# Editing a minibinder against hypoxanthine phosphoribosyltransferase

The target is hypoxanthine phosphoribosyltransferase from Cytophagales.

Target sequence: MKKEIQLHNRYFELFLDATTIQDKVKELAEQIKKDYAGKPLVLLCVLSGAFRFAADLARYLDDATEIAFIKVQSYEGIMSSGLVREQLAATVNLSGKHVLLVEDIVDTGTTIHYLMGKLYQKAPASLKVATLLFKPEALKQAVELHYVGFEIPNHFVVGYGLDYEEQGRCLNDLYILKA

Starting binder sequence: DPLRDFLAFFRGDTAAFEAFERIARALAEALDDPGYTEEQFRALARDLPGFDLDFLQDLRNNPERVRRALEIIDE

Predicted starting complex, target first:
Amino acid sequence: MKKEIQLHNRYFELFLDATTIQDKVKELAEQIKKDYAGKPLVLLCVLSGAFRFAADLARYLDDATEIAFIKVQSYEGIMSSGLVREQLAATVNLSGKHVLLVEDIVDTGTTIHYLMGKLYQKAPASLKVATLLFKPEALKQAVELHYVGFEIPNHFVVGYGLDYEEQGRCLNDLYILKA
Amino acid sequence: DPLRDFLAFFRGDTAAFEAFERIARALAEALDDPGYTEEQFRALARDLPGFDLDFLQDLRNNPERVRRALEIIDE
């Protein structure tokens, strides 16, 4: 494990090692499995950053668990406001299902608030949120988070799915940006 | 109850809640008006940011859900 890494022109220092991350993910997955006992679950992974967290959670969940994906794009990137419509509607039917939205990090809460509004329109039987990381100091939008891995300071973080300019998602540890 | 969950979420977003209430009341009036057109529905739908066309069409096709939504809102 490296104490410092470089991505592009920026330097990052070790924040949470892979063992610490994996122990927390297992703990969250065990809680999720207990809470959804007898309730078929859909893990809805917010691409791209949450892909590793969702995959590692799935290792511990019931065999019948469905996995689906959404990707949120800026409104300017999708003309017909197909930002969520294009990707969510094509992925899976959520009506009547127990849905757990899986994020890598929640900071302002804006993305979660937007997605919850879209997802409630699909009439799921239940809708909850799991996030590996939460920055309470950055929050701008009230959100309900049902499973939280780590509450962290308002620092820029890379690794374990999180990137800096397309690099760093494959790191097994989490790193924070050095000043 | 998905409809109550939906409405409870949007009550925390005043602009979105008011927009939904407006379309629900317009749809309830339109369901009783044989002159209501597809053009009028599409015009109404264009002014509702945050709501999918499929969702709005489902409301249009299920008048009992529209009436139930208004009952919950008026509680």

Every structure and every change in binding described here is a computed prediction, not a measurement.

## F6M

What happens when methionine replaces F6 in the binder's first helix?

Prediction: F6M raises predicted affinity, and this mutant becomes the running best. M6 rests against target Y120 and Q121, just as the phenylalanine does. A flexible nonpolar chain may fit this surface better than a rigid ring, though the unchanged partners leave the reason open.

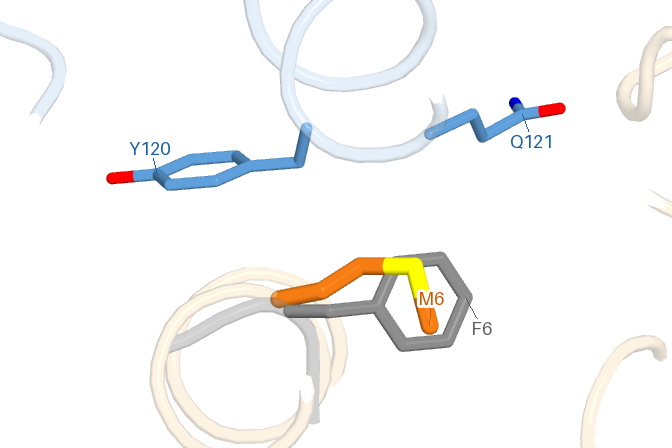
F6M beside target Y120 and Q121, with the old side chain in gray, the new one in orange and target residues in blue. Throughout, dashed lines are the polar contacts of just the one model drawn; a bond that most other predictions lack is treated as absent in the text.

## F9T

How does the binder fare with threonine at position 9, a turn further along the same helix?

Prediction: With F9T, predicted affinity falls sharply, so F9 stays. Its ring lies across H113, M116, G117 and Y120 on a target helix, whereas the mutant cannot be placed reliably on the target. Small, polar threonine probably covers too little of this patch.

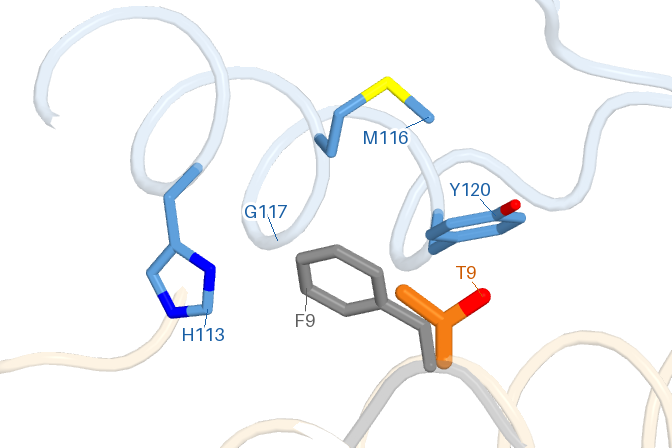
F9T laid onto the earlier design's pose, with target H113, M116, G117 and Y120.

## R46S/G50S

What do serines do at binder position 46, in the third helix, and position 50, in the following loop?

Prediction: R46S/G50S is expected to help, and both edits join F6M in the running best. Position 46 has no lasting contact with the target before or after, and S50 keeps the backbone hydrogen bond that G50 makes to target Q121. Next door, binder P49 gains a backbone hydrogen bond to target K118. A small adjustment of the loop could explain the gain, but neither edit can be credited alone.

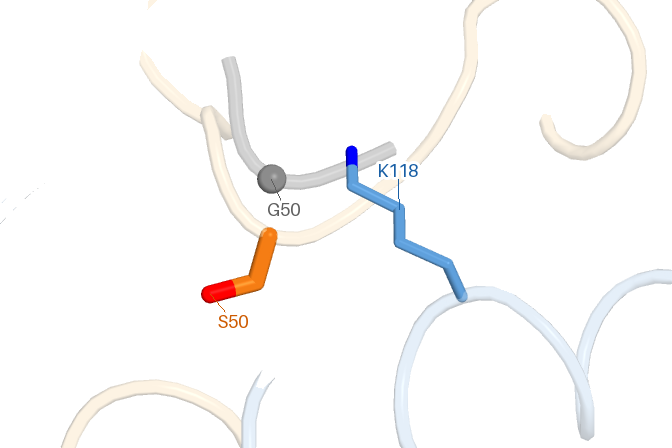
G50S, shown with target K118.

## D52H

What follows from exchanging the binder's loop residue D52 for histidine?

Prediction: D52H is expected to hurt badly and is set aside. D52 forms salt bridges with target K118 and K122. H52 keeps the backbone hydrogen bond to target Q121 and leans against K118 and Q121, but the salt bridges disappear. A mostly neutral ring appears to be a poor substitute for a negative charge beside these lysines.

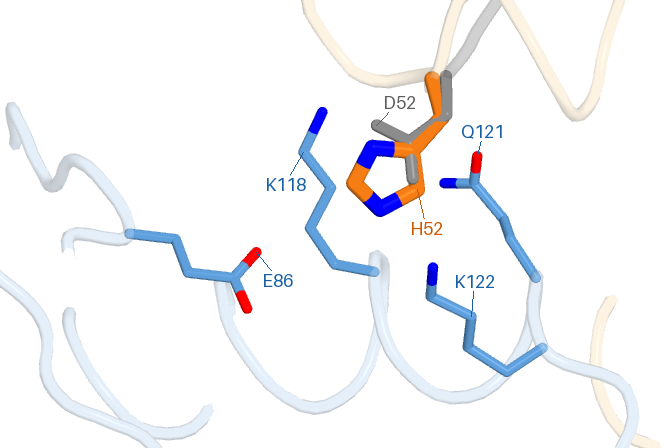
D52H among target E86, K118, Q121 and K122.

## D5M/A28N

How does methionine at position 5 in the binder's first helix perform together with asparagine at position 28 in its second?

Prediction: D5M/A28N leaves predicted affinity about level, and neither edit is carried forward. Like D5, M5 touches target Y120, and it also reaches target A125. Neither A28 nor N28 makes steady contact with the target. The added contact brings the pair no evident net benefit.

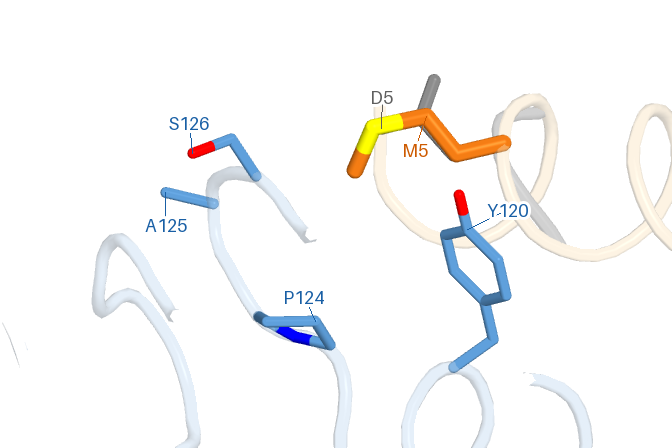
D5M near target Y120, P124, A125 and S126.

## F55L

What is the effect of leucine in place of F55, in the binder's fourth helix?

Prediction: Predicted affinity falls steeply with F55L, and the running best keeps F55. Either side chain sits against target Q121, so the contacts alone do not explain the loss. The broad, flat ring may cover the glutamine, or support the neighbouring binder loop, better than branched leucine does.

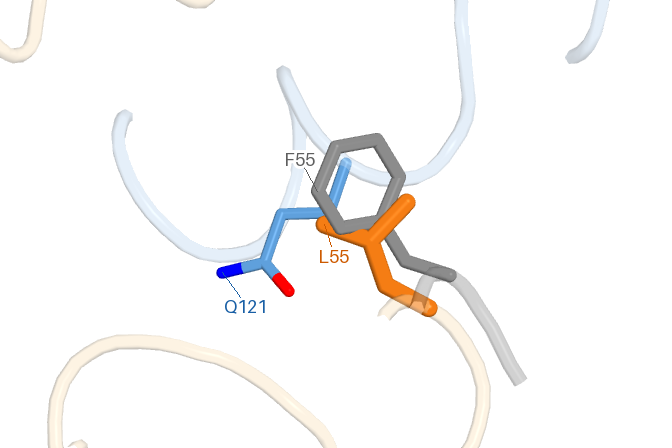
F55L next to target Q121.

## F9V

What happens with valine, a nonpolar side chain, at binder position 9?

Prediction: F9V is expected to hurt greatly and is not kept. Where F9 spans target H113, M116, G117 and Y120, the valine mutant has no dependable bound arrangement. Valine resembles threonine in shape but lacks its hydroxyl, which suggests that nonpolar character is not enough without the ring's reach.

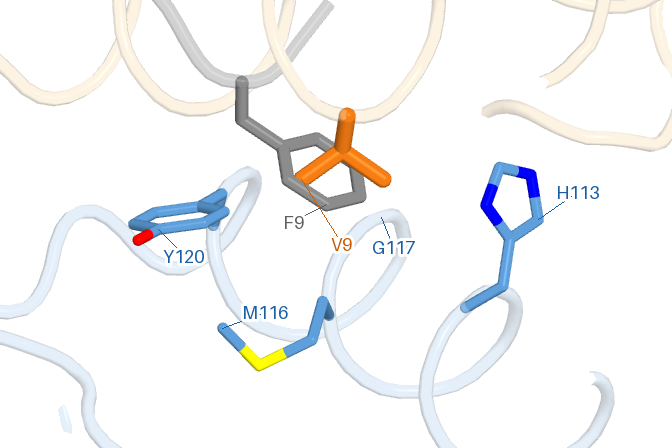
F9V with target H113, M116, G117 and Y120.

## F9A

How does helix-favoring alanine do at the same binder position?

Prediction: F9A brings a large fall in predicted affinity, leaving the running best unchanged. The edit removes the ring that covers target H113, M116, G117 and Y120, and the binder's placement becomes uncertain. Suiting the helix apparently cannot make up for the missing surface.

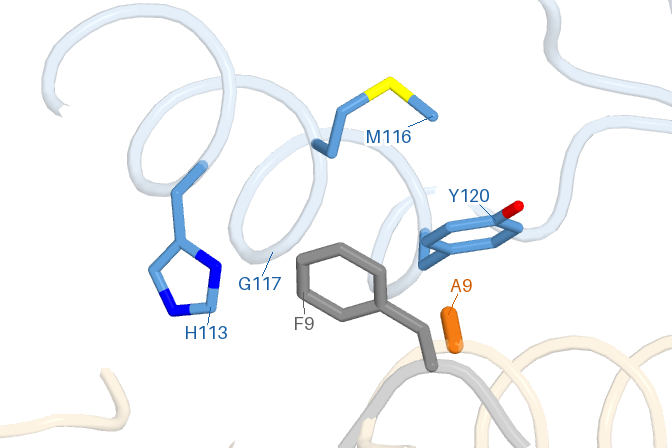
F9A overlaid on the earlier design's pose, beside target H113, M116, G117 and Y120.

## F51H/F55A

What if the binder's loop residue F51 becomes histidine while F55 becomes alanine?

Prediction: F51H/F55A is expected to hurt severely, and both phenylalanines stay. In the running best they press against target Q121, while the mutant yields no trustworthy complex. Given the F55L result, losing the ring at 55 could be enough to explain this, so the effect of F51H itself is unknown.

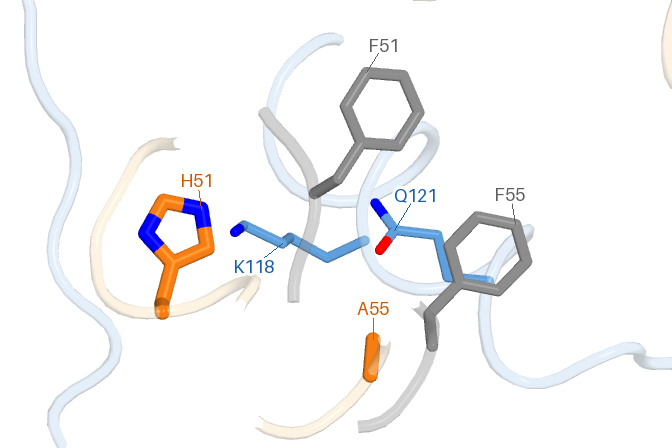
F51H/F55A laid onto the earlier design's pose, with target K118 and Q121.

## F9Y/F10W

How does the binder's first helix respond to tyrosine at position 9 and tryptophan at position 10?

Prediction: For F9Y/F10W, predicted affinity falls far below that of the running best, and the pair is dropped. F9 covers the target patch from H113 to Y120, and F10 lies over target G117, but the mutant's position is unclear. Glycine has no side chain and lets rings come close to the helix backbone, so there may be little room for an added hydroxyl or a larger ring. Either edit, or both, could be responsible.

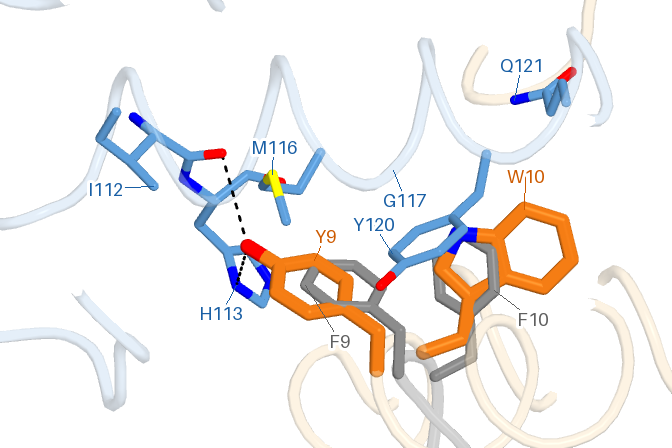
F9Y/F10W facing target I112, H113, M116, G117, Y120 and Q121.

## F9R

What does the long side chain of arginine do at binder position 9?

Prediction: F9R sharply lowers predicted affinity, so F9 remains. Its packing against target H113, M116, G117 and Y120 gives way to a model with no reliable binding geometry. Arginine has ample length, but its charged tip and flexible chain probably suit this largely nonpolar patch less well than a phenyl ring.

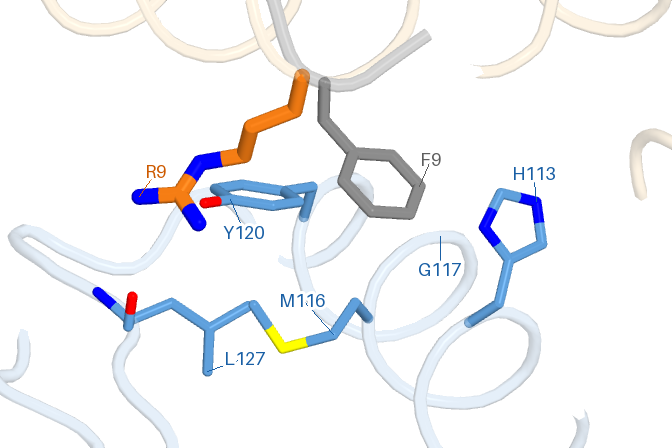
F9R overlaid on the earlier design's pose, near target H113, M116, G117, Y120 and L127.

## D5V

What comes of replacing binder D5 with valine?

Prediction: D5V makes little difference to predicted affinity, and the running best retains D5. Both side chains rest on target Y120. Together with D5M/A28N, this suggests that the position neither needs a negative charge nor gains much from a nonpolar group.

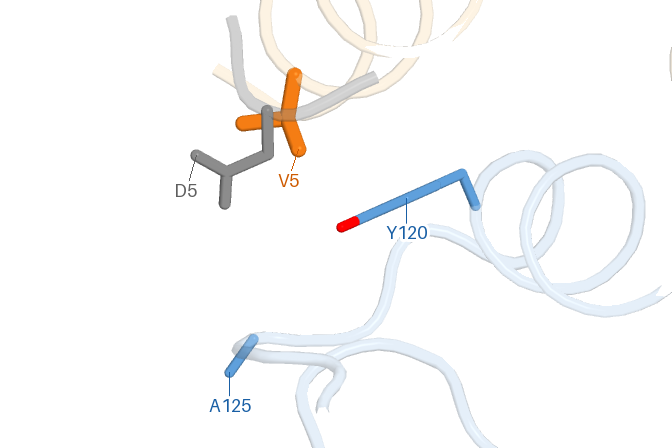
D5V beside target Y120 and A125.

## F10R/D13V

What happens when binder F10 becomes arginine and D13, in the loop after the first helix, becomes valine?

Prediction: F10R/D13V is expected to hurt a great deal, and neither edit is adopted. The pair removes the ring over target G117 and the carboxylate that hydrogen bonds to target H113, and no convincing bound structure emerges. Either loss might matter, and this mutant cannot separate them.

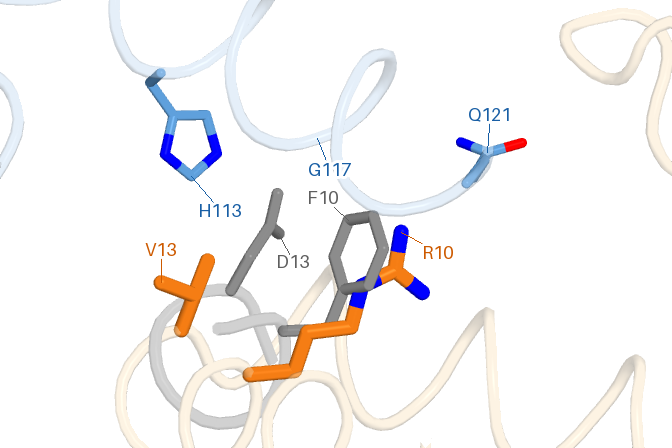
F10R/D13V laid onto the earlier design's pose, with target H113, G117 and Q121.

## D13Y

How does tyrosine compare with aspartate at binder position 13?

Prediction: Predicted affinity falls heavily with D13Y, so D13 stays. The aspartate both touches target H113 and hydrogen bonds to it, while Y13 keeps only the packing. Tyrosine can form hydrogen bonds, but its hydroxyl probably sits too far out to replace the short carboxylate.

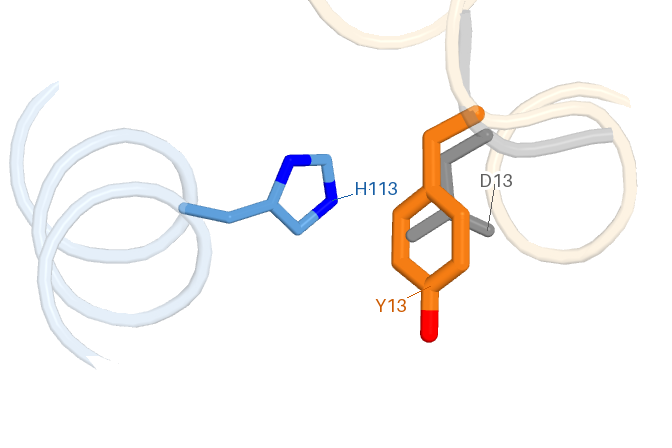
D13Y next to target H113.

## D13V

What does valine do at binder position 13 when F10 is left in place?

Prediction: D13V alone is expected to hurt strongly and is not carried forward. V13 still touches target H113 but cannot hydrogen bond through its side chain. Elsewhere, binder P49 loses its backbone hydrogen bond to target K118, and binder D52 loses its salt bridge to target K122. Both replacements of D13 point to the value of its bond with H113, and this one could account for the F10R/D13V result without F10R.

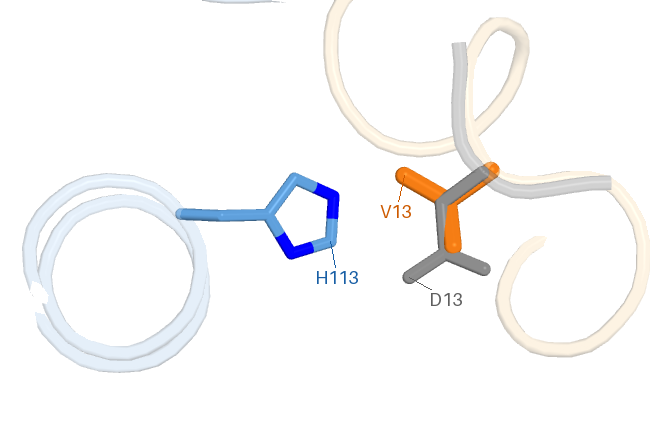
D13V, shown with target H113.

## I23F

What is the effect of phenylalanine in place of I23, in the binder's second helix?

Prediction: With I23F, predicted affinity rises, and the edit enters the running best. Neither I23 nor F23 is in sustained contact with the target, so direct contacts do not explain the gain. The larger side chain might improve packing within the binder and steady its binding face.

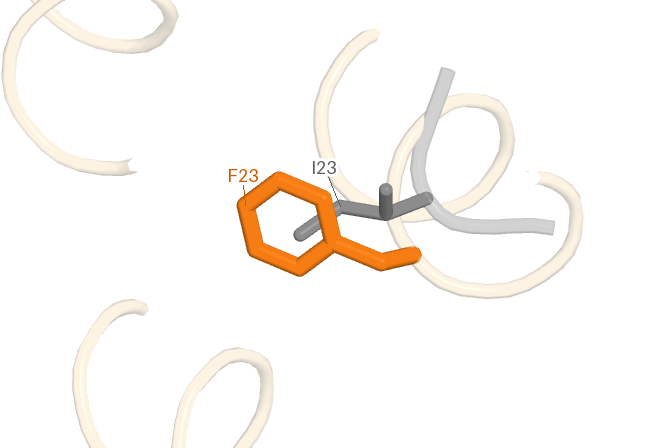
I23F, with no target residue close enough to be drawn.

## F6M/I23F/R46S/G50S

The best design overall carries F6M/I23F/R46S/G50S. Its predicted affinity is far above that of the starting binder, and its interface is modelled with confidence.

Final binder sequence: DPLRDMLAFFRGDTAAFEAFERFARALAEALDDPGYTEEQFRALASDLPSFDLDFLQDLRNNPERVRRALEIIDE

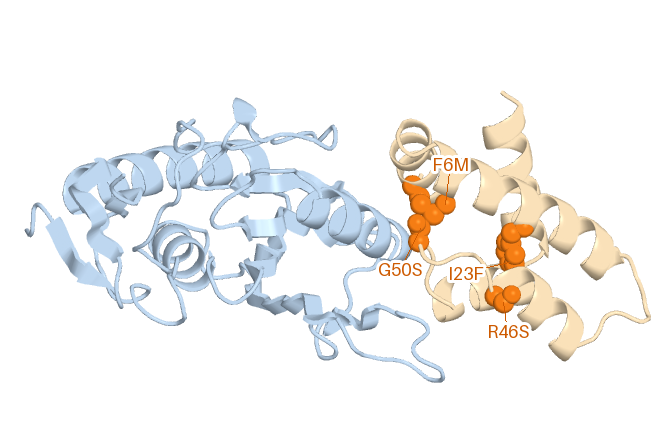
The whole final complex, with the target in pale blue, the binder in pale orange and the side chains changed by F6M/I23F/R46S/G50S as orange spheres.

## What this target wants from a binder

The predictions favor a binder that covers the target helix from H113 to K122 with closely fitting nonpolar side chains. They prefer phenylalanine at binder position 9, over target H113, M116, G117 and Y120, and at position 55, against target Q121. At position 6, methionine does better than phenylalanine. Binder F10 and F51 add to this surface, although neither is tested alone.

Around that packing, the predictions favor short acidic side chains: binder D13 to hydrogen bond with target H113, and binder D52 to pair with target K118 and K122. Binder positions 50 and 52 also hold target Q121 through backbone hydrogen bonds. Serines at binder positions 46 and 50 are favored as a pair, and F23 is expected to help from outside the interface, while position 5 tolerates aspartate, methionine or valine.

The edits to avoid, by these predictions, are small or positively charged side chains at position 9, enlarging the rings at 9 and 10 together, removing the ring at 55, and trading the polar bonds of D13 or D52 for packing alone.